# Side-chain changes in a minibinder against a Microbacteriaceae antibiotic biosynthesis monooxygenase

Target, antibiotic biosynthesis monooxygenase from Microbacteriaceae: MTTEHLIVVAIATAQAGREAELKSRLEGVATASWDEPGVVSYAVHDLRDAPGSFMMVEVYASQKAFDAHLETPHVTALIADLGSLVEGELVVHQGVATDFSHGPKGVL

Starting minibinder, 72 residues: SRRAELRALARRIAKAFARNFPGQRPDWKAIIRVLAEQLGGDGFSSPEEEREVLREARSAAEEVREERRRAQ

This is the structural model for those sequences.
């Protein structure tokens, strides 16, 4: 069981006509997030079954690392603009690995 | 004015935060300091301005929480 890493899955759906802008903004947040010592990974994906929606898969060293991430300038700048970029609200889920014996391919 | 812009920005971010991360309780003092630096200048012009902006952020977040409770 990986009790330290926090996995976050977030889905953002662009407002009509804002798809390219939202994607660019999310990629910018990913790039800036790679400089955070508490970010293990931050990856932006096109959502295959819903064009214009993007899925972020994020791995944080701890809950405290995620809390700090949410308070950074790059995240707060994006949050300030969500109302003009994102349709509705983000879908955000947080998880930790289950406690079964994970092999090397089961560890994030 | 810069003061009015800072208050409006703090309210906008607090509402967006409360809507998109409803289970999160961020350090609003840390966030508003980031916002003040992003608008340029030397942060807040006074401790009183900082307290005012902090109250605006907290109030805006609570407005969203109340809206959610009433929508149940």
């Amino acid at each position: 069981m990986t009790t330290e890493h926090l996995i976050v899955v977030a889905i953002a759906t662009a407002q009509a006509g804002r798809e390219a802008e939202l994607k660019s903004r999310l990629e910018g947040v990913a790039t800036a997030s790679w400089d955070e010592p508490g970010v293990v990974s931050y990856a932006v994906h096109d959502l295959r079954d819903a064009p214009g929606s993007f899925m972020m898969v994020e791995v944080y060293a701890s809950q405290k690392a995620f809390d700090a991430h949410l308070e950074t300038p790059h995240v707060t700048a994006l949050i300030a603009d969500l109302g003009s970029l994102v349709e509705g609200e983000l879908v955000v889920h947080q998880g930790v690995a289950t406690d079964f014996s994970h092999g090397p391919k089961g560890v994030l | 004015s810069r003061r009015a812009e800072l208050r409006a920005l703090a309210r906008r971010i607090a509402k967006a935060f409360a809507r998109n991360f409803p289970g999160q309780r961020p350090d609003w003092k840390a966030i508003i300091r980031v916002l003040a630096e992003q608008l340029g200048g030397d942060g807040f012009s006074s401790p009183e301005e900082e307290r005012e902006v902090l109250r605006e952020a907290r109030s805006a977040a609570e407005e969203v929480r109340e809206e959610r409770r009433r929508a149940q």

The site comprised a largely helical stretch of the target from Q63 to L82, together with nearby loop and strand residues including E89, L90 and V92. It offered nonpolar side chains such as L70, P73 and I79, alongside the acidic E71 and D81. The binder met it mainly through helix 1, helix 2 and the loop between them.

All structures and effects described here came from comparing computed predictions, and none was measured. Each mutant was made from, and judged against, the best design so far, called the parent. Changes always refer to binder residues.

## I13A + I31V + V34A

In helix 1, I13 packed against target I79 and A80. In helix 2, I31 touched target E71 and T76, and V34 rested on P73. Shortening all three was predicted to destabilize the complex severely, and the mutant was dropped. It had no reliable bound arrangement. Too much nonpolar surface may have been removed at once, but no single change could be blamed.

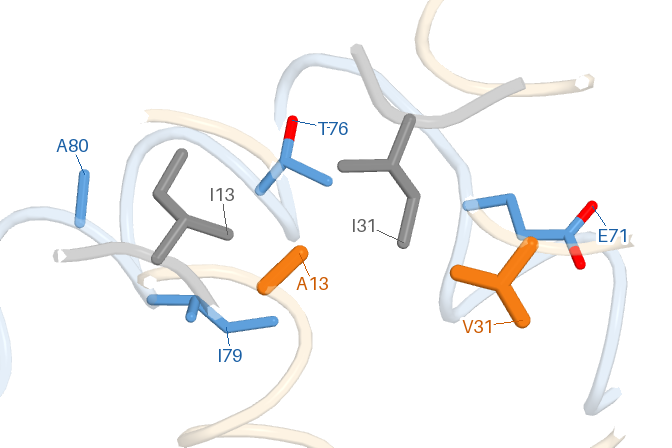
I13A and I31V near target E71, T76, I79 and A80, with old side chains in gray, new ones in orange and target residues in blue. Each close-up shows one of several predicted models, with close polar atoms joined by dashes; the text counts only contacts that most of the models share.

## R12E + Q24R + A30S

R12 of helix 1 formed a salt bridge with target D81 and a hydrogen bond to the A80 backbone. Loop residue Q24 touched target L70, and A30 of helix 2 grazed E71. A large destabilization was predicted, so the parent stayed. R24 gained a salt bridge with target D67 and S30 still grazed E71, but E12 lost steady contact with the target. Placing an acid near D81 was a plausible, unisolated cause.

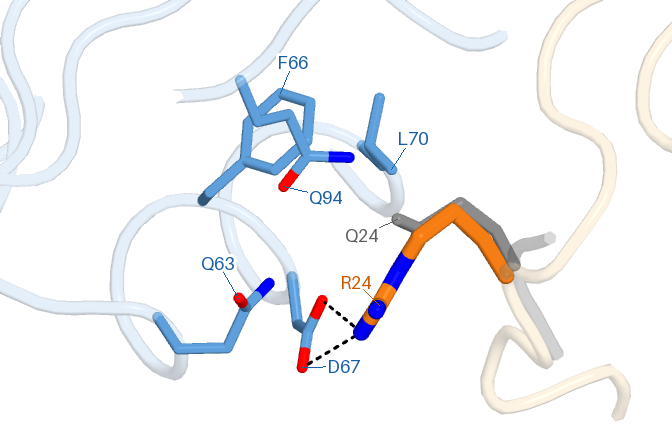
Q24R beside target Q63, F66, D67, L70 and Q94.

## A14G + V34S + E49L

Of these residues only V34, lying on target P73, made steady contact; A14 in helix 1 and E49 in helix 3 made none. The mutant was predicted to stabilize the complex and became the parent. S34 only brushed target P73 and T76, while G14 and L49 remained out of contact. The contacts did not explain the gain, and credit could not be divided among the changes.

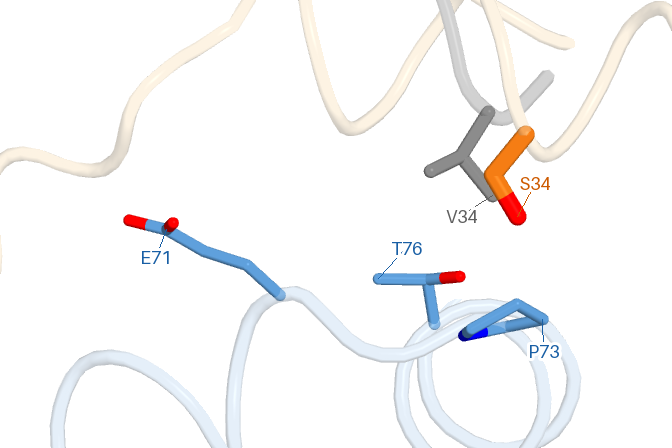
V34S with target E71, P73 and T76.

## L35Q

L35 in helix 2 lay just within reach of target T76 and A77. Glutamine left predicted stability essentially unchanged and was not kept. It packed on both residues and hydrogen-bonded to T76 and the P73 backbone. Those bonds may merely have repaid the cost of taking an amide out of water.

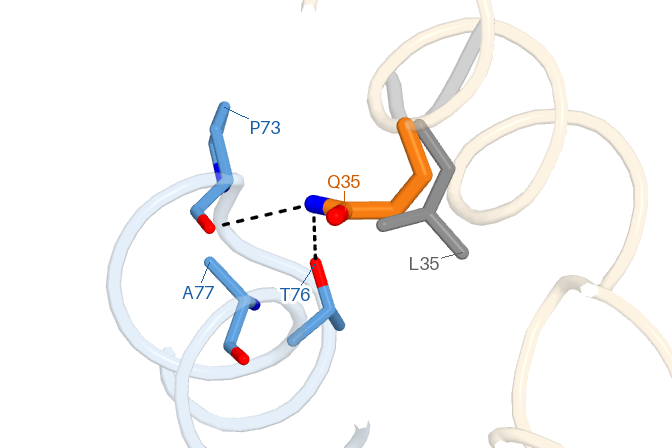
L35Q next to target P73, T76 and A77.

## A16F

A16 in helix 1 sat against target I79. Phenylalanine was predicted to be strongly destabilizing and was rejected. The mutant could not be placed on the target with confidence, probably because the ring needed more room than this close approach allowed.

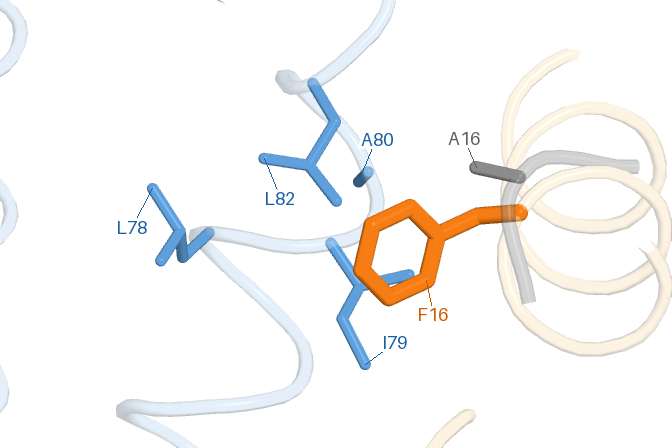
A16F laid onto the parent's pose, with target L78, I79, A80 and L82.

## I31V

This change removed one carbon from the side chain that touched target E71 and T76. It was predicted to stabilize the complex and was carried forward. V31 kept both contacts. Elsewhere on helix 2, A30 now packed on target E71, S34 hydrogen-bonded to the E71 backbone, and Q38 packed on P73. The shorter side chain apparently let the helix settle closer.

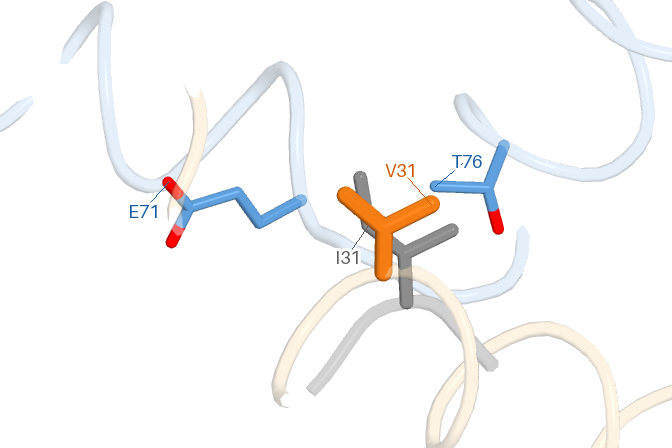
I31V against target E71 and T76.

## N20Q + A30K + S34V

N20 of helix 1 packed on target L82 and L90 and hydrogen-bonded to the L90 backbone. A30 touched target E71, while S34 bonded to the E71 backbone and contacted P73 and T76. Together the changes were predicted to destabilize the complex greatly, and none was retained. Q20 preserved its contacts and K30 added a salt bridge with E71, but V34 kept only P73. The binder also lost the R12 bridge to D81 and F21 packing on L90, suggesting a shifted fit.

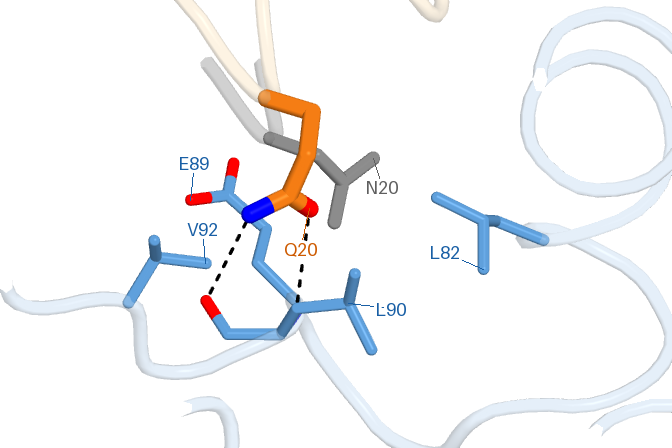
N20Q among target L82, E89, L90 and V92.

## S34V

Here valine alone replaced the serine that touched target E71, P73 and T76. The prediction was a less stable complex, so serine stayed. V34 contacted only P73, and binder A30 and R12 lost their links to E71 and D81, respectively. In this parent, a small side chain with a hydroxyl for the target backbone seemed more useful than extra nonpolar surface.

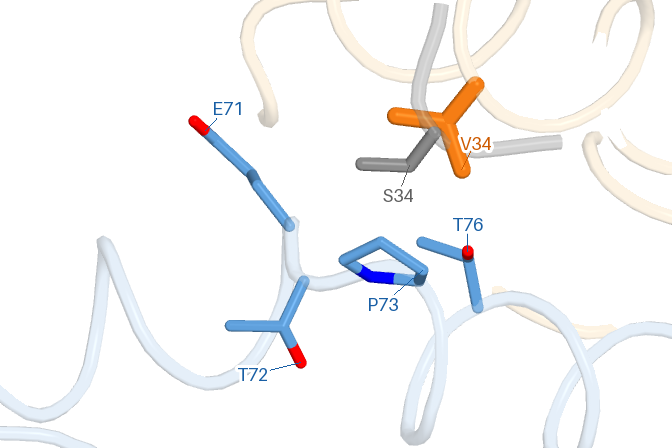
S34V near target E71, T72, P73 and T76.

## F17V

The F17 ring in helix 1 lay across target L70 and I79. Valine was predicted to destabilize the complex markedly and was discarded. It reached only I79, and the bridge from binder R12 to target D81 disappeared. New contacts from binder Q24 to F66 and Q38 to T76 did not compensate, probably because the smaller residue left a gap in the hydrophobic center.

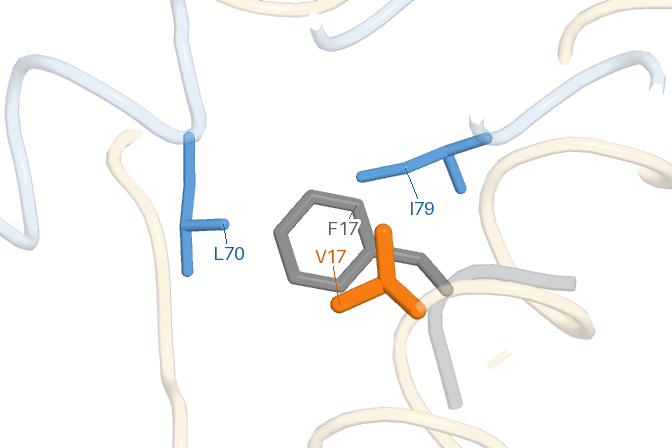
F17V facing target L70 and I79.

## L35F

In the current parent, L35 packed on target T76. With phenylalanine there, predicted stability fell, and leucine was retained. The ring scarcely touched T76, and binder Q38 lost its packing on P73. A rigid ring may have fitted this position less readily than the more flexible leucine or glutamine.

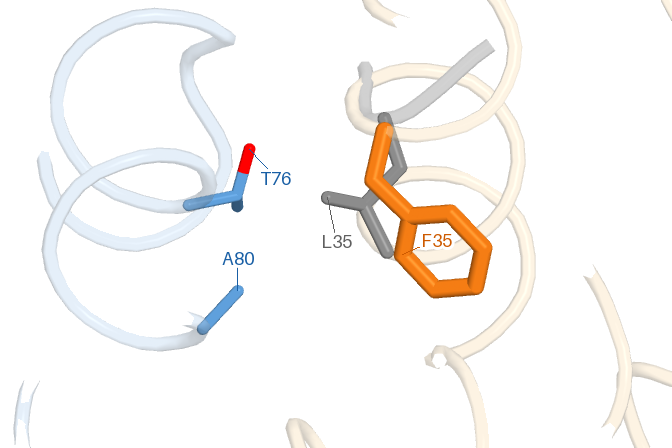
L35F beside target T76 and A80.

## N20Q

This mutant lengthened only the amide side chain that touched target L82 and bonded to the L90 backbone. Severe destabilization was predicted, and N20 remained. No dependable binding mode emerged. Glutamine had made the same contacts as asparagine in the earlier triple mutant, yet both mutants fared badly, suggesting that the extra methylene was hard to accommodate.

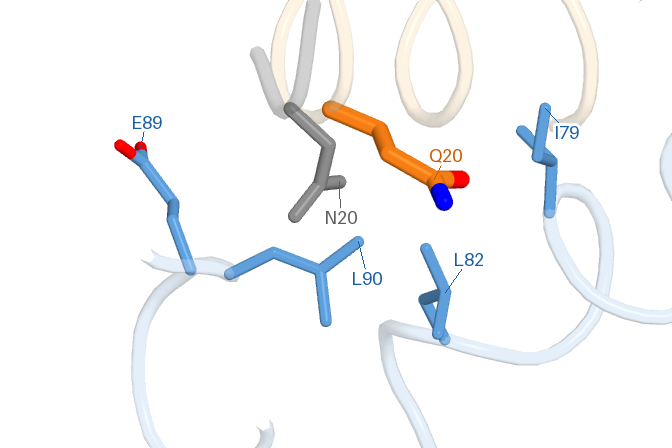
N20Q superimposed on the parent's pose, with target I79, L82, E89 and L90.

## R19H

R19 in helix 1 lay against target E89. Histidine had no appreciable predicted effect and was not adopted. H19 packed on E89 and hydrogen-bonded to it, while binder Q38 lost its bond to the P73 backbone. The position appeared not to depend on arginine's length or charge.

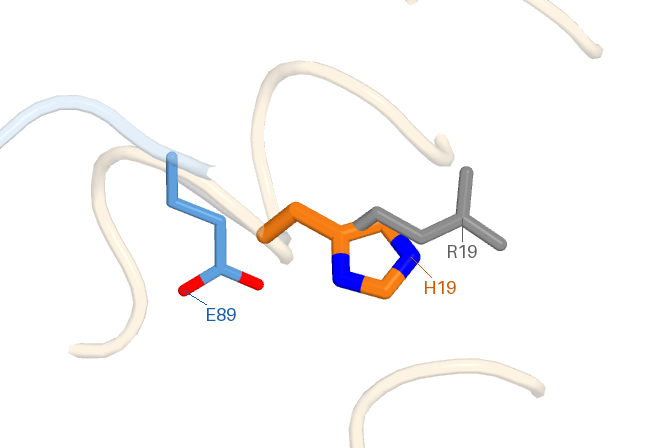
R19H alongside target E89.

## F21I

Loop residue F21 sat in the nonpolar patch formed by target L70, I79, L90 and V92. Isoleucine was predicted to destabilize the complex substantially, leaving the parent in place. I21 touched only I79, and binder R12 again lost its bridge to D81. Hydrophobicity alone seemed insufficient without the ring's reach.

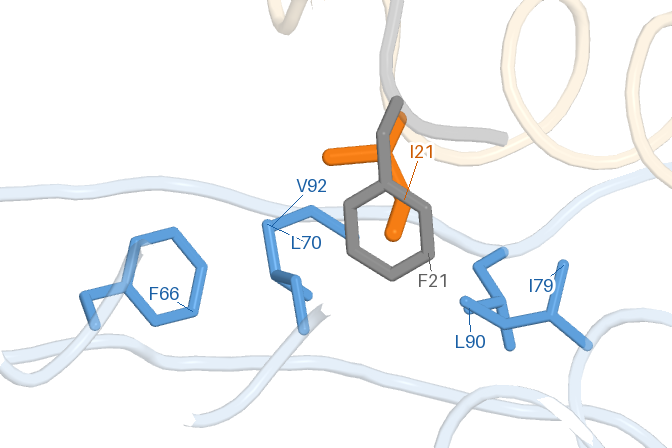
F21I with target F66, L70, I79, L90 and V92.

## A16V + D27L + R68H

A16 touched target I79, the backbone of loop residue D27 hydrogen-bonded to E71, and R68 of helix 3 formed a salt bridge with E89. This combination was predicted to be far less stable and was abandoned. Its position on the target was uncertain. Crowding at position 16 would agree with A16F, but either other change could have contributed.

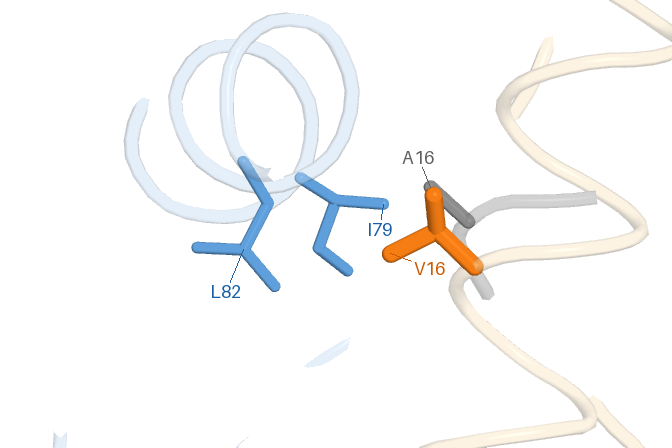
A16V near target I79 and L82.

## I13A

I13 now packed on target T76, I79 and A80. Alanine was predicted to stabilize the complex, making this mutant the new parent. A13 touched only A80, so contacts alone did not explain the gain; less bulk may have eased the fit between helices. I13A and I31V had thus each helped singly, despite the poor result for I13A + I31V + V34A. The difference could have come from V34A or from the intervening A14G and E49L.

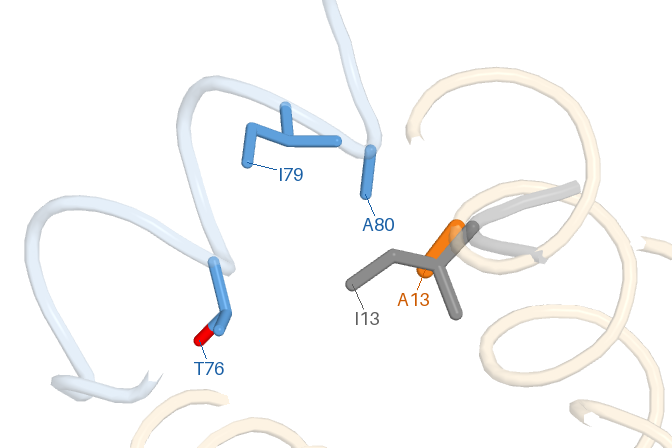
I13A opposite target T76, I79 and A80.

## L9I + A30H + R68M

L9 in helix 1 grazed target A80, A30 packed on E71, and R68 paired with E89. Predicted stability stayed about level, and the parent was kept. I9 packed on A80 and H30 added a hydrogen bond to E71, whereas M68 made no steady contact. Either the R68 salt bridge mattered little, or the gains offset its loss.

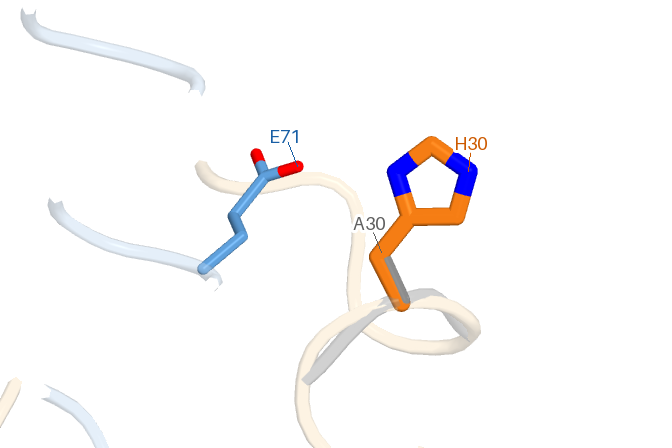
A30H next to target E71.

## V31H

V31 nestled against target E71 and T76. Histidine brought a large predicted destabilization and was rejected. H31 kept both contacts and added hydrogen bonds to E71, but the binder lost contacts from R12 to A80, F21 to V92 and Q38 to the P73 backbone. The ring probably wedged the partners apart, consistent with valine also outperforming isoleucine.

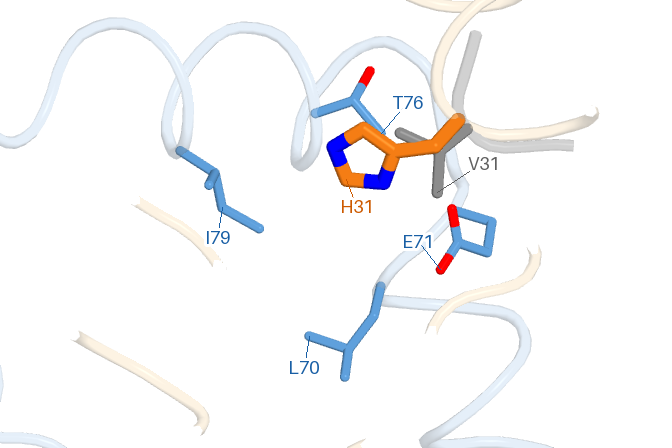
V31H amid target L70, E71, T76 and I79.

## D27A

D27, in the loop before helix 2, bonded to target E71 through its backbone. Removing the carboxylate was predicted to destabilize the complex sharply, so aspartate stayed. A27 preserved the bond, and only the packing of binder R12 on A80 was lost, which hardly explained so large an effect. Aspartate often caps the start of a helix, and it may have supported the binder's own shape here.

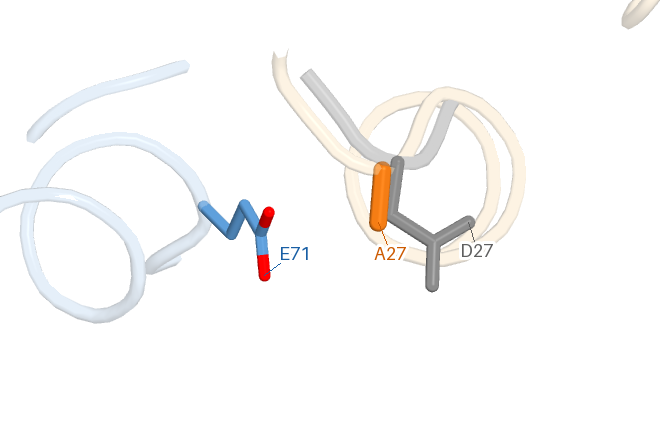
D27A beside target E71.

## L9I

L9, at the fringe of target A80, was changed to isoleucine on its own. The complex was predicted to be about as stable as before, and the change was not kept. I9 packed more fully on A80, but this peripheral contact apparently added little.

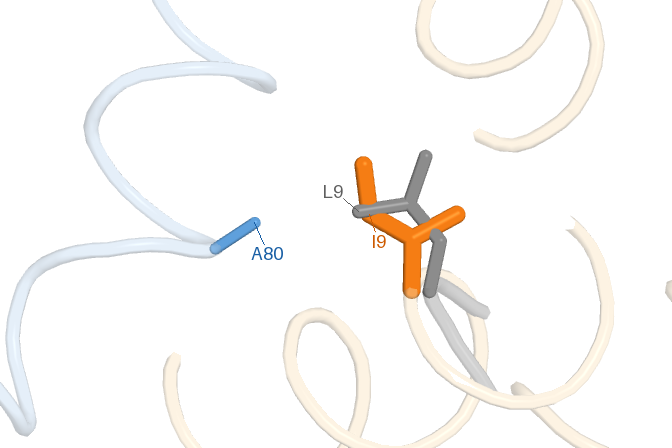
L9I near target A80.

## The best design and what the target favors

The best design carried I13A + A14G + I31V + V34S + E49L. Its interface was modelled with confidence, and it was predicted to form a far more stable complex than the starting binder.

Final sequence: SRRAELRALARRAGKAFARNFPGQRPDWKAVIRSLAEQLGGDGFSSPELEREVLREARSAAEEVREERRRAQ

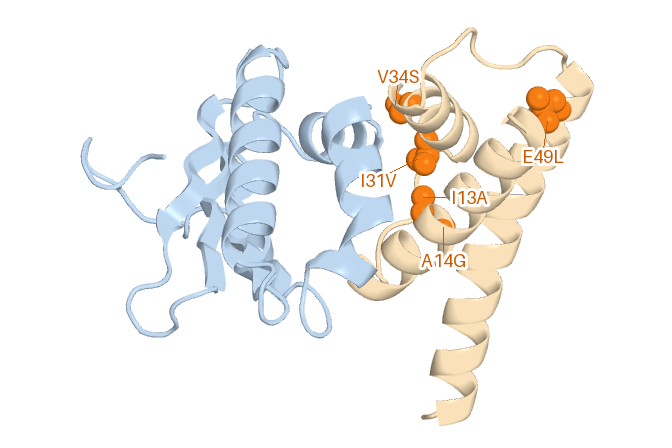
The whole final complex, with the target in pale blue, the binder in pale orange and side chains that differ from the start as orange spheres.

The predictions favored aromatic rings at binder positions 17 and 21, covering the target's nonpolar patch of L70, I79, L90 and V92. Around them they favored compact residues: alanine at 13 and 16, valine at 31, and serine at 34, where it could bond to the target's E71 backbone. Asparagine was preferred at 20, against the L90 backbone, and aspartate at 27, possibly for structural reasons. The salt bridge from binder R12 to target D81 was missing in several destabilized mutants, which argued for keeping arginine there, although it was never changed alone.

Binder positions 9 and 19 tolerated the changes tried, and 35 accepted glutamine. The predictions disfavored rings at 16, 31 and 35, smaller branched residues at 17 and 21, and a longer amide at 20. Added hydrogen bonds or salt bridges did not reliably improve predicted stability, and a close, uncrowded fit appeared to matter more.